# Nanobody substitutions at the surface of a RelE/StbE toxin

A helix-borne phenylalanine, lying among nonpolar side chains and bordered by lysines and acidic residues, was the most distinctive residue of the site. It belonged to the target, a Lactobacillaceae mRNA interferase toxin of the RelE/StbE family, from a type II toxin-antitoxin system.

Target sequence: MKVFKTKQFDKNFQKYVRSDGDKEKFIQALLILTDGRKLPKNEYHDHQLLHQRNGVRDFHLASDLVVVYYRIIEDRIEFLDVGPHSKVFKKFRKF

Starting nanobody (VHH): QVQLVESGGGLVQPGRSLRLSCAASGYILLLFGMAWYRQAPGKQRELVASIDSDGSTKYADSVKGRFTISRDNGKNTVYLQMNSLKPEDTAVYYCNVFGLKYWGQGTQVTVSS

Predicted structure:
């Protein structure tokens, strides 16, 4: 499994993922995804974000804190962005 | 199950060097900062060095110029190169996902004649 992140993800992670609880929830998601498993929908509300292309998904760390990532099963994961719904979905809805 | 495994501790004479390693599970070092802490008997645990995910480093004043923190993203491992060791560096050294509850079991460093 190969794991990547964008510079945008790094900047926004520092800006928006501030509580220890949110950081821990992200770490648990990272462990699940890197183990090749799907995120529990009842905890993360993981779902496909872009209808045109499979592999772009999002999950929630909190009520208004969303992580967008790209996944090719058993190959790679790339964390694309994180932040409030309005900021994150504004960028990705244009696609 | 975050796992952090420290290694490289031992008994050395003053003036010698040791290199500590911290291997982390699950690509945690790639995405998070890491830190080395130490705790001597009867003292509070103290920050020794930290390295952010972007490679930026910070050091306690007591170790500046002697210790170097580094990372190997491919091996998900953080290192602490400890040069010019002094008896006051004697402690259990712990690695930590910076600011979070994930700690290793520690590795003993003893600097003594």
């Amino acid at each position: 499994m190969k794991v990547f992140k964008t510079k945008q993800f790094d900047k926004n992670f520092q800006k928006y993922v501030r509580s220890d609880g949110d950081k821990e929830k992200f770490i648990q998601a990272l462990l699940i995804l890197t183990d090749g498993r799907k995120l529990p929908k009842n905890e993360y509300h993981d779902h496909q974000l872009l209808h045109q292309r499979n592999g772009v998904r999002d999950f929630h760390l909190a009520s208004d804190l969303v992580v967008v990532y790209y996944r090719i099963i058993e190959d790679r994961i790339e964390f694309l962005d994180v932040g409030p719904h309005s900021k994150v979905f504004k960028k990705f809805r244009k696609f | 199950q975050v796992q952090l495994v420290e290694s490289g501790g031992g008994l050395v004479q003053p003036g010698r060097s040791l290199r500590l390693s911290c291997a982390a599970s699950g690509y945690i070092l790639l995405l998070f900062g890491m830190a080395w802490y130490r705790q001597a008997p009867g003292k509070q645990r103290e920050l020794v060095a930290s390295i952010d995910s972007d490679g930026s480093t910070k050091y306690a004043d007591s170790v500046k110029g002697r210790f170097t923190i580094s990372r190997d993203n491919g091996k998900n491992t953080v290192y602490l190169q400890m040069n010019s060791l002094k008896p006051e560096d004697t402690a259990v050294y712990y690695c930590n996902v910076f600011g979070l509850k994930y700690w290793g079991q520690g590795t003993q460093v003893t600097v003594s004649s």

Numbering ran sequentially along each chain, without an antibody scheme. The phenylalanine, target Phe13, was contacted by the nanobody's CDR1 loop, as were target Val3, Lys5, Phe26 and Ile27, while CDR3 lay beside target Lys23 and Glu24. A script made each design by substituting binder residues in the incumbent, the best design so far. All structures and outcomes came from prediction rather than measurement, and real binding may differ.

## Phe32Val + Ser53His + Val97Asp

Binder Phe32, in CDR1, rested against target Phe13, Phe26 and Ile27, whereas Ser53 in CDR2 and Val97 in CDR3 had no lasting contacts. The modelled interface deteriorated sharply, and the nanobody could not be placed reliably. Valine was probably too short to replace the ring, although the new aspartate may also have disturbed the fold.

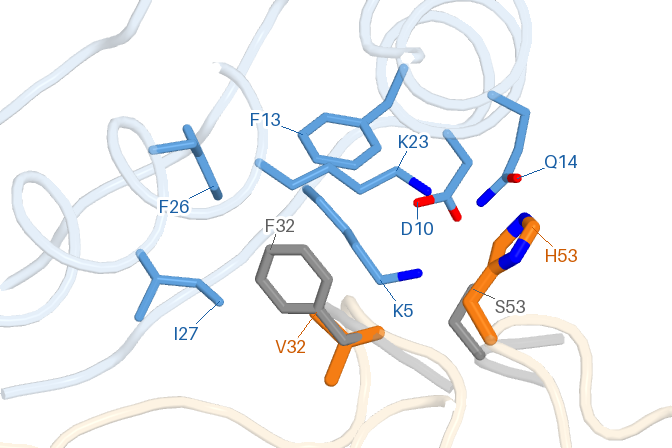
Phe32Val and Ser53His (old side chains gray, new orange) are overlaid on the earlier pose beside target Lys5, Asp10, Phe13, Phe26 and Ile27 (blue). Here and below, any dashes link polar atoms that lie close in one sampled model; the text counts only contacts that most of the models share.

## Tyr27Arg + Leu31Pro

In CDR1, Tyr27 hydrogen-bonded to the target's Met1 backbone and touched its Val3 and Thr34, while Leu31 met target Lys5 and Phe26. The pair was computed to be unfavorable, with no dependable pose. Proline restricts the backbone and may have distorted the loop.

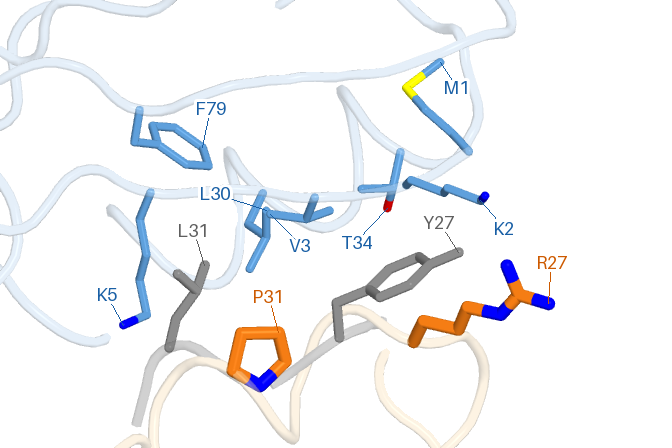
Leu31Pro and Tyr27Arg appear beside target Met1, Val3, Lys5 and Thr34.

## Tyr27Asn + Gly99Asn

Asparagine replaced both binder Tyr27, which lay against target Met1, Val3 and Thr34, and CDR3 Gly99, which grazed target Asp20. These substitutions were predicted to weaken binding. The pose was uncertain, but lost aromatic surface or lost glycine flexibility could have contributed.

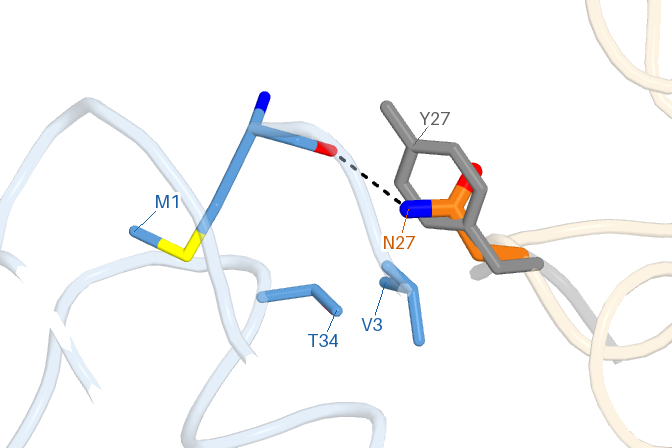
Tyr27Asn is shown with target Met1, Val3 and Thr34.

## Phe32Tyr + Gly99Lys

This design added a hydroxyl to the binder ring facing target Phe13, Phe26 and Ile27, and a long cationic side chain to the glycine near target Asp20. It was predicted to destabilize the complex severely, and no clear arrangement emerged. Burying a hydroxyl among nonpolar residues may have been costly, though the lysine's share was unknown.

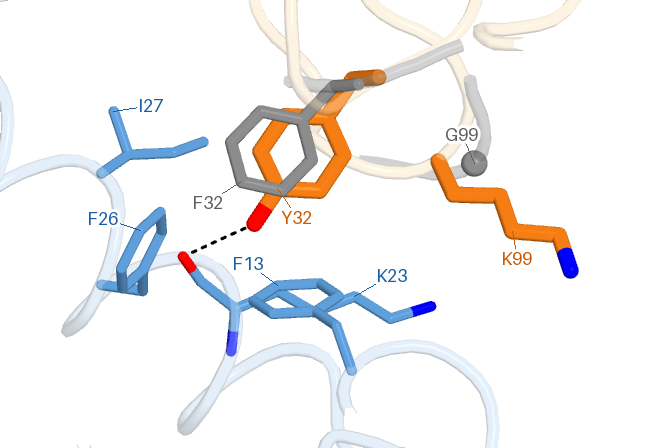
Phe32Tyr and Gly99Lys appear with target Phe13, Lys23, Phe26 and Ile27.

## Leu30Asp + Leu100Trp

Binder Leu30, in CDR1, contacted target Val3 and Lys5, and Leu100, in CDR3, contacted target Asp20 and Lys23. Replacing both was computed to be highly unfavorable and left the pose unresolved. A carboxylate beside valine and an oversized indole were both plausible causes.

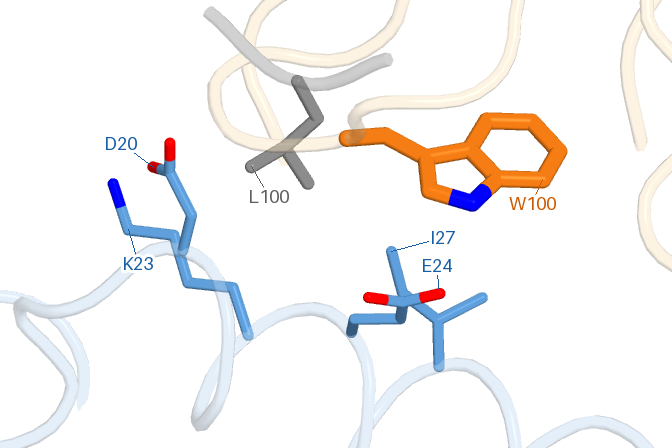
Leu100Trp is drawn beside target Asp20, Lys23, Glu24 and Ile27.

## Tyr27Met + Tyr102His

Binder Tyr27 touched target Met1, Val3 and Thr34, while CDR3 Tyr102 lay on target Glu24 and Ile27 and hydrogen-bonded to its Gln28. Without these tyrosines the modelled interface deteriorated greatly. New contacts could not be assigned, so neither substitution could be singled out.

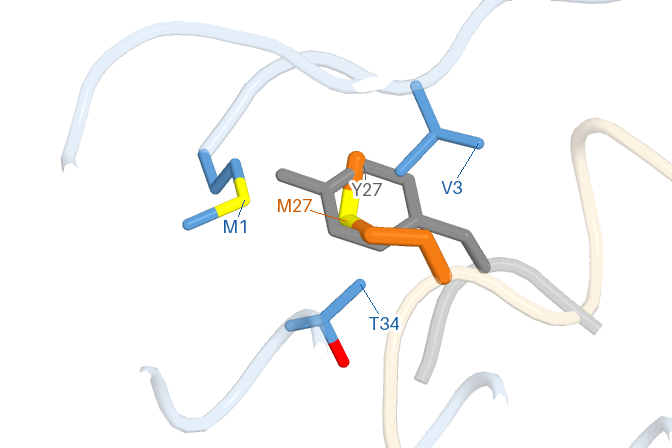
Tyr27Met appears with target Met1, Val3 and Thr34.

## Tyr27Met + Leu100Glu

The same methionine replaced the tyrosine by the target's N terminus, now with glutamate for the leucine touching target Asp20 and Lys23. Binding was predicted to weaken, and the nanobody's placement was doubtful. Repulsion from target Asp20 may have compounded the loss of the tyrosine's hydrogen bond.

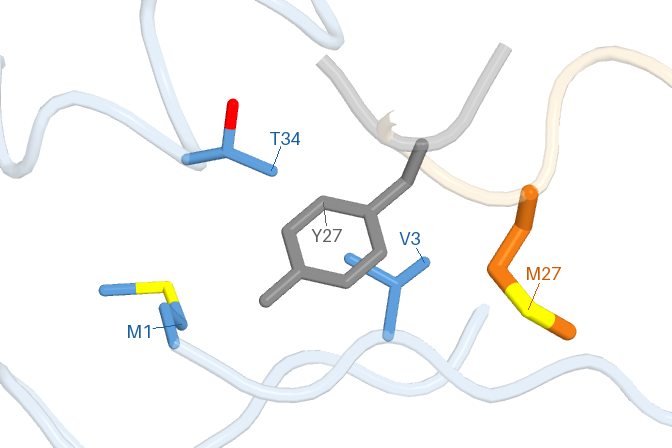
Target Met1, Val3 and Thr34 are drawn around Tyr27Met.

## Leu31Tyr + Leu100Asp + Lys101Tyr

Binder Leu31 met target Lys5 and Phe26, binder Leu100 met target Asp20 and Lys23, and CDR3 Lys101 formed a salt bridge with target Glu24. The combination was computed to be strongly unfavorable. No trustworthy pose resulted, but polar groups at both leucine positions may have compromised nonpolar packing.

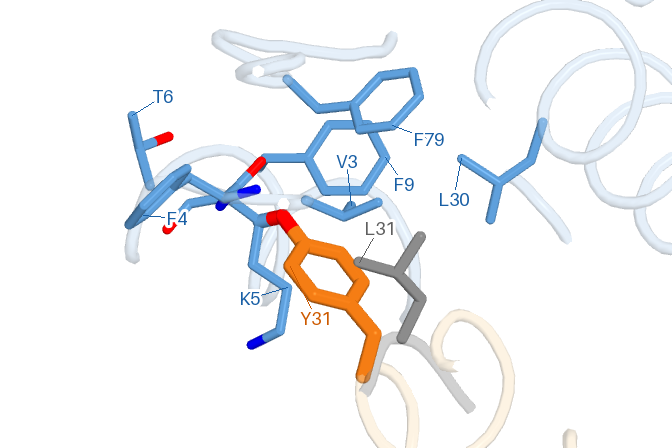
Leu31Tyr is shown among target Val3, Lys5, Phe9, Leu30 and Phe79.

## Asp54Tyr + Leu100Phe

Asp54, in CDR2, had no steady partner, and binder Leu100 lay against target Asp20 and Lys23. The modelled interface improved, and this design became the incumbent.

Binder Tyr54 packed against and hydrogen-bonded to target Asp10, while binder Phe100 covered target Lys23 and Ile27. Elsewhere, binder Leu31 reached target Val3, and hydrogen bonds joined binder Ser53 to target Lys5 and the binder's Gly99 backbone to target Lys23. Packing was lost between binder Leu30 and target Lys5, and between binder Lys101 and target Glu24. Tyrosine plausibly offered the target aspartate a donor in place of a like charge, and phenylalanine may have extended the nonpolar contact, but their contributions were not separated.

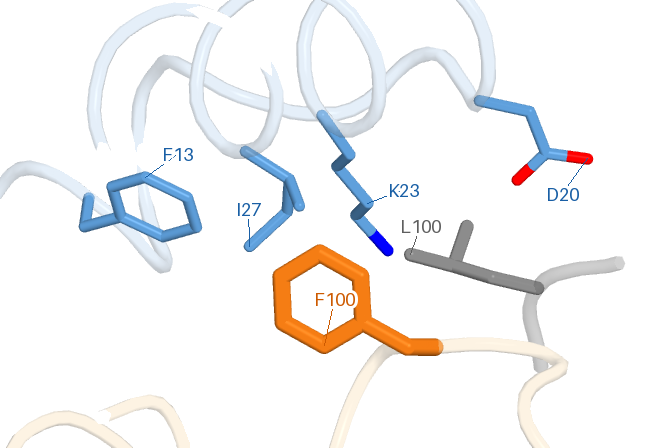
Leu100Phe appears with target Phe13, Asp20, Lys23 and Ile27.

## Ser53Thr + Tyr54Glu

In the new incumbent, Ser53 and Tyr54 tied CDR2 to target Lys5 and Asp10, respectively. Their replacement was predicted to weaken binding greatly. Thr53 only brushed those target residues, and Glu54 kept no contact. Both hydrogen bonds were gone, perhaps because target Asp10 repelled the glutamate or threonine's methyl crowded the loop.

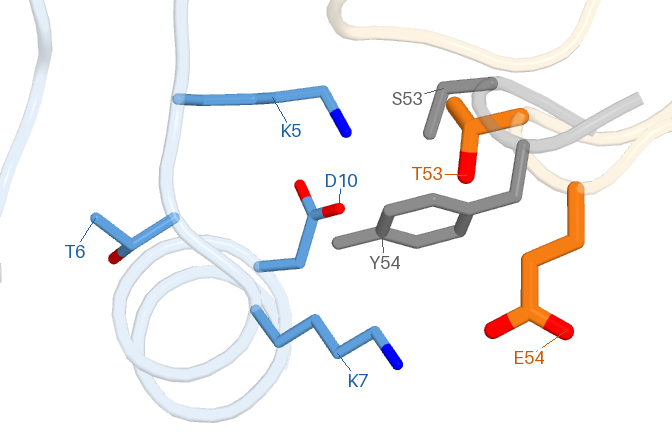
Tyr54Glu and Ser53Thr are drawn with target Lys5, Thr6, Lys7 and Asp10.

## Leu31Phe + Tyr102His

Binder Leu31 sat among target Val3, Lys5, Phe26, Leu30 and Phe79, whereas binder Tyr102 now only skimmed target Glu24 and Ile27. Predicted binding was essentially unchanged, and the incumbent was retained.

Binder Phe31 kept the leucine's partners and added target Phe9 and Phe13, while binder His102 made no steady contact. Binder Leu30 gained contact with target Lys5, and binder Phe32 with target Lys23. However, the binder lost its Ser53 and Gly99 hydrogen bonds and its Tyr54 packing. The larger ring apparently fitted, with gains and losses cancelling.

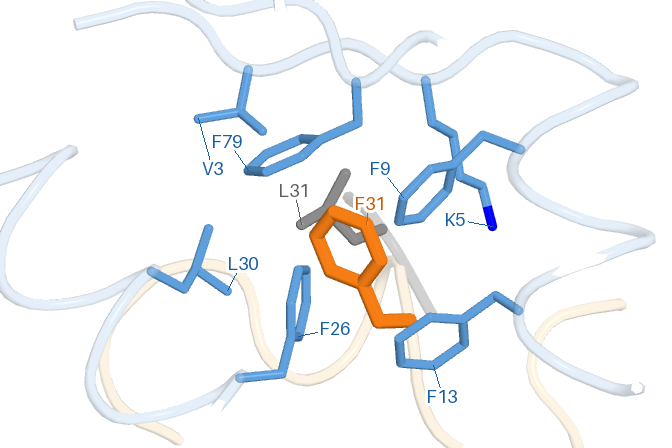
Leu31Phe is shown among target Val3, Phe9, Phe13, Phe26 and Phe79.

## Leu31Lys + Lys101His

Binder Leu31 occupied that same largely nonpolar pocket, and binder Lys101 now formed a salt bridge with target Asp20. This design was predicted to destabilize the complex severely and gave no reliable pose. Burying a positive charge near target Lys5 seemed the likeliest penalty.

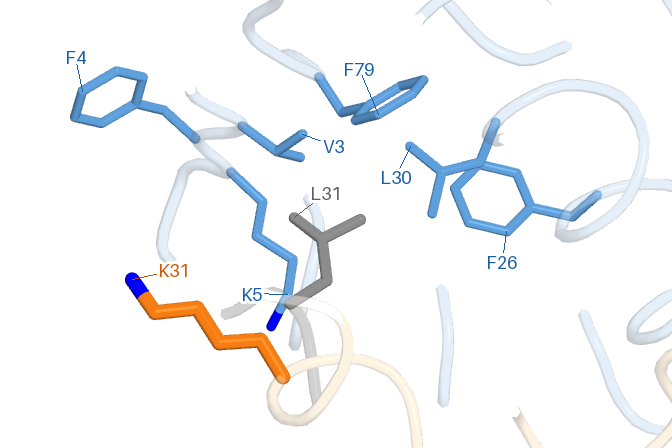
Leu31Lys appears with target Val3, Lys5, Phe26, Leu30 and Phe79.

## Tyr54Asp + Gly99Phe + Phe100Leu

Binder Tyr54, on target Asp10, and binder Phe100, on target Lys23 and Ile27, reverted to their starting residues, while phenylalanine replaced the glycine bonded to target Lys23. The modelled interface deteriorated steeply, leaving the pose undefined. The reversions presumably surrendered the earlier gain, and a ring at position 99 may have crowded CDR3.

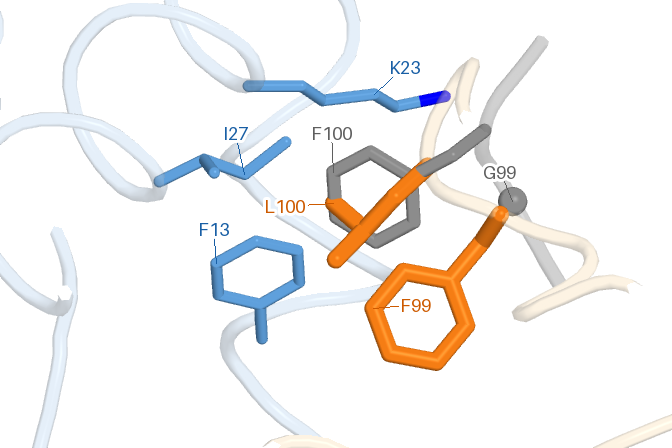
Phe100Leu and Gly99Phe are drawn beside target Phe13, Lys23 and Ile27.

## Gly26Asn + Phe32Ile

In CDR1, Gly26 lightly touched the target's Leu30, Leu31 and Thr34, and binder Phe32 pressed against target Phe13 and Phe26. The substitutions were computed to be very unfavorable, with no credible placement. Isoleucine is hydrophobic but branched, and may have matched the target's rings less well than a flat side chain.

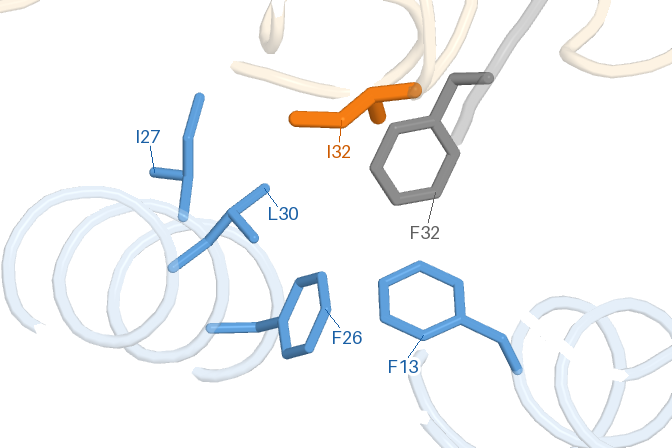
Phe32Ile is shown with target Phe13, Phe26, Ile27 and Leu30.

## Phe32Ile + Ser53Thr + Lys101Asn

The original binder residues supplied, in order, packing with target Phe13 and Phe26, a hydrogen bond to target Lys5 and a salt bridge to target Asp20. Predicted binding weakened drastically, and the contacts could not be resolved. The recurrence of isoleucine cast suspicion on position 32 without isolating it.

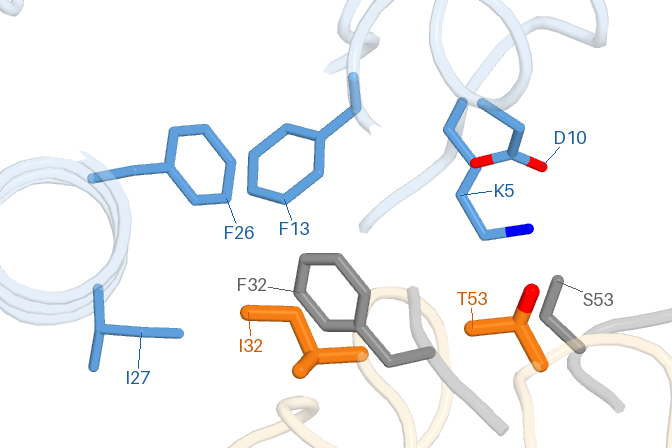
Phe32Ile and Ser53Thr appear with target Lys5, Asp10, Phe13 and Phe26.

## Ser53Ala + Gly99Arg

Binder Ser53 hydrogen-bonded to target Lys5, as the binder's Gly99 backbone did to target Lys23. The design was computed to be unfavorable. Ala53 made no lasting contact, and Arg99 merely grazed target Lys23. Binder Leu31 also lost target Val3, and binder Phe32 lost target Phe26. Removing the hydroxyl and placing a cation near lysine may have loosened the whole fit.

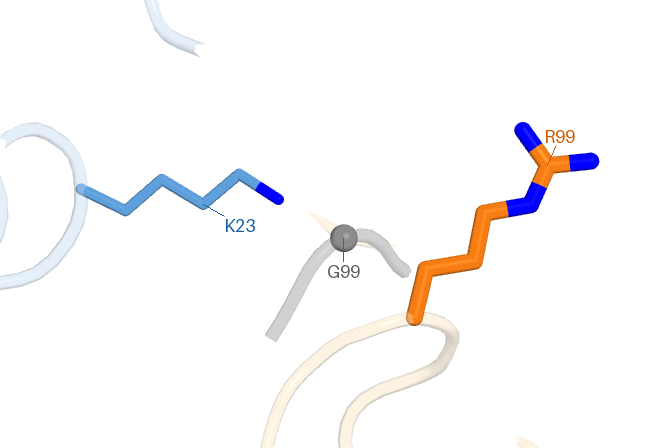
Gly99Arg is drawn beside target Lys23.

## Leu31Ile + Phe32Trp

Binder Leu31 filled the pocket around target Val3 and Phe79, next to binder Phe32 on target Phe13 and Phe26. The modelled interface deteriorated sharply, and no convincing pose remained. Both replacements were hydrophobic, which suggested that shape mattered as well as polarity.

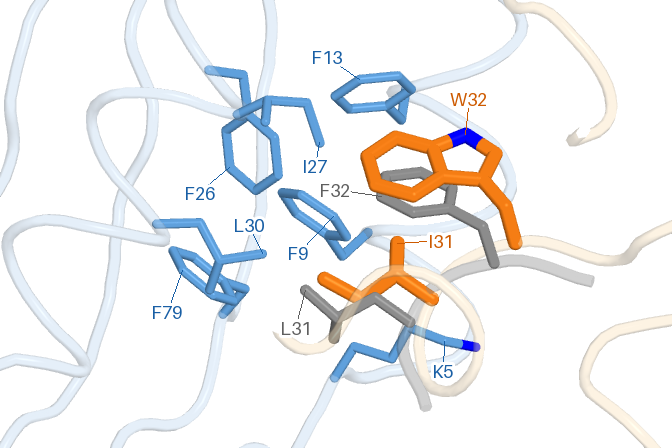
Leu31Ile and Phe32Trp appear among target Phe9, Phe13, Phe26, Ile27 and Phe79.

## Leu30Gln + Phe98Gln + Lys101Ser

Binder Leu30 made only glancing contact with target Val3 and Lys5. In CDR3, Phe98 had no steady partner and Lys101 paired with target Asp20. The substitutions were predicted to stabilize the complex, and all were carried into a new incumbent.

Binder Gln30 packed against target Val3, while Gln98 and Ser101 had no persistent target contacts, so the salt bridge appeared dispensable here. Polar side chains may have suited the rim better than underused hydrophobic ones, but these contacts did not fully explain the gain.

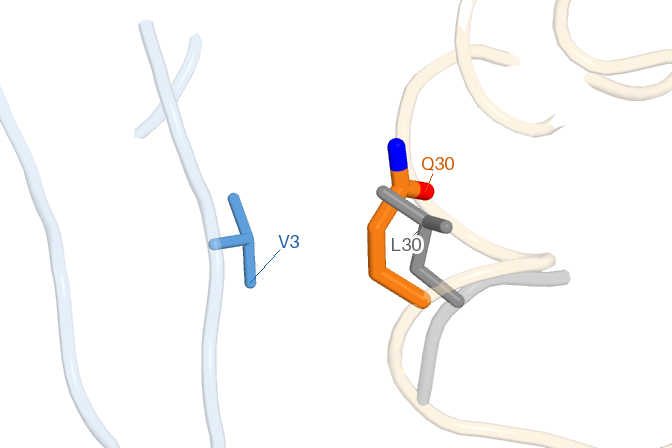
Leu30Gln is shown with target Val3.

## Phe32Leu + Gly99Ile + Phe100Trp

Binder Phe32 and Phe100 now shared target Phe13 and Ile27. The former also touched target Phe26 and the latter target Lys23, to which the binder's Gly99 backbone was bonded. The design was predicted to weaken binding greatly, and its pose was indeterminate. Resizing both side chains while stiffening CDR3 probably disrupted a closely fitted cluster.

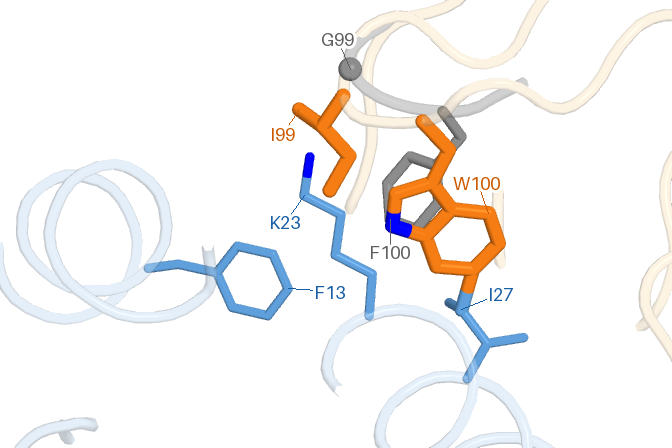
Phe100Trp and Gly99Ile appear with target Phe13, Lys23 and Ile27.

## The final design and the target's preferences

The best design carried Leu30Gln + Asp54Tyr + Phe98Gln + Leu100Phe + Lys101Ser. It was computed to be far more favorable than the start, although its interface was predicted with only moderate confidence.

Final sequence: QVQLVESGGGLVQPGRSLRLSCAASGYILQLFGMAWYRQAPGKQRELVASIDSYGSTKYADSVKGRFTISRDNGKNTVYLQMNSLKPEDTAVYYCNVQGFSYWGQGTQVTVSS

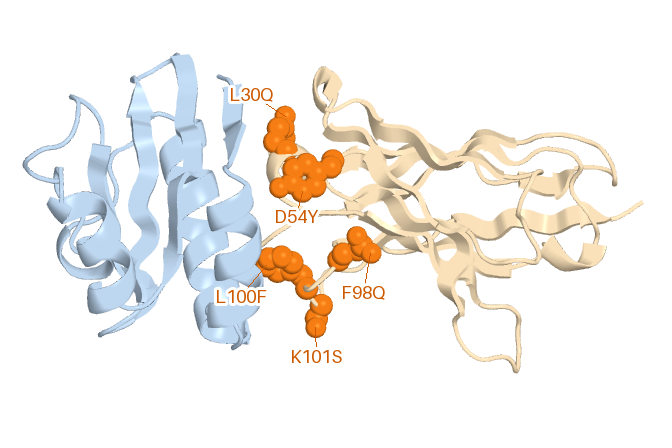
The whole final complex is shown with the target pale blue, the binder pale orange and the side chains differing from the start as orange spheres.

The predictions favored a close-fitting nonpolar core at binder positions 31, 32 and 100. Position 31 suited leucine, and tolerated phenylalanine, in the pocket lined by target Val3, Lys5, Phe26, Leu30 and Phe79. Phenylalanines at 32 and 100 converged on target Phe13 and Ile27, and every design that replaced binder Phe32 fared far worse.

Around this core, the predictions favored hydrogen bonds from binder Ser53 to target Lys5, from binder Tyr54 to target Asp10, and between the backbone of binder Gly99 and target Lys23. Binder Tyr27 covered target Met1, Val3 and Thr34. Binder Tyr102 bonded to target Glu24, though it had once been replaced without net cost. Neutral polar residues suited binder positions 30, 98 and 101.

Disfavored designs placed polar groups, proline or isoleucine at binder position 31, acids at 30, 54 or 100, tryptophan at 32 or 100, or a side chain at 99. Because substitutions always came in groups, each of these preferences remained an inference.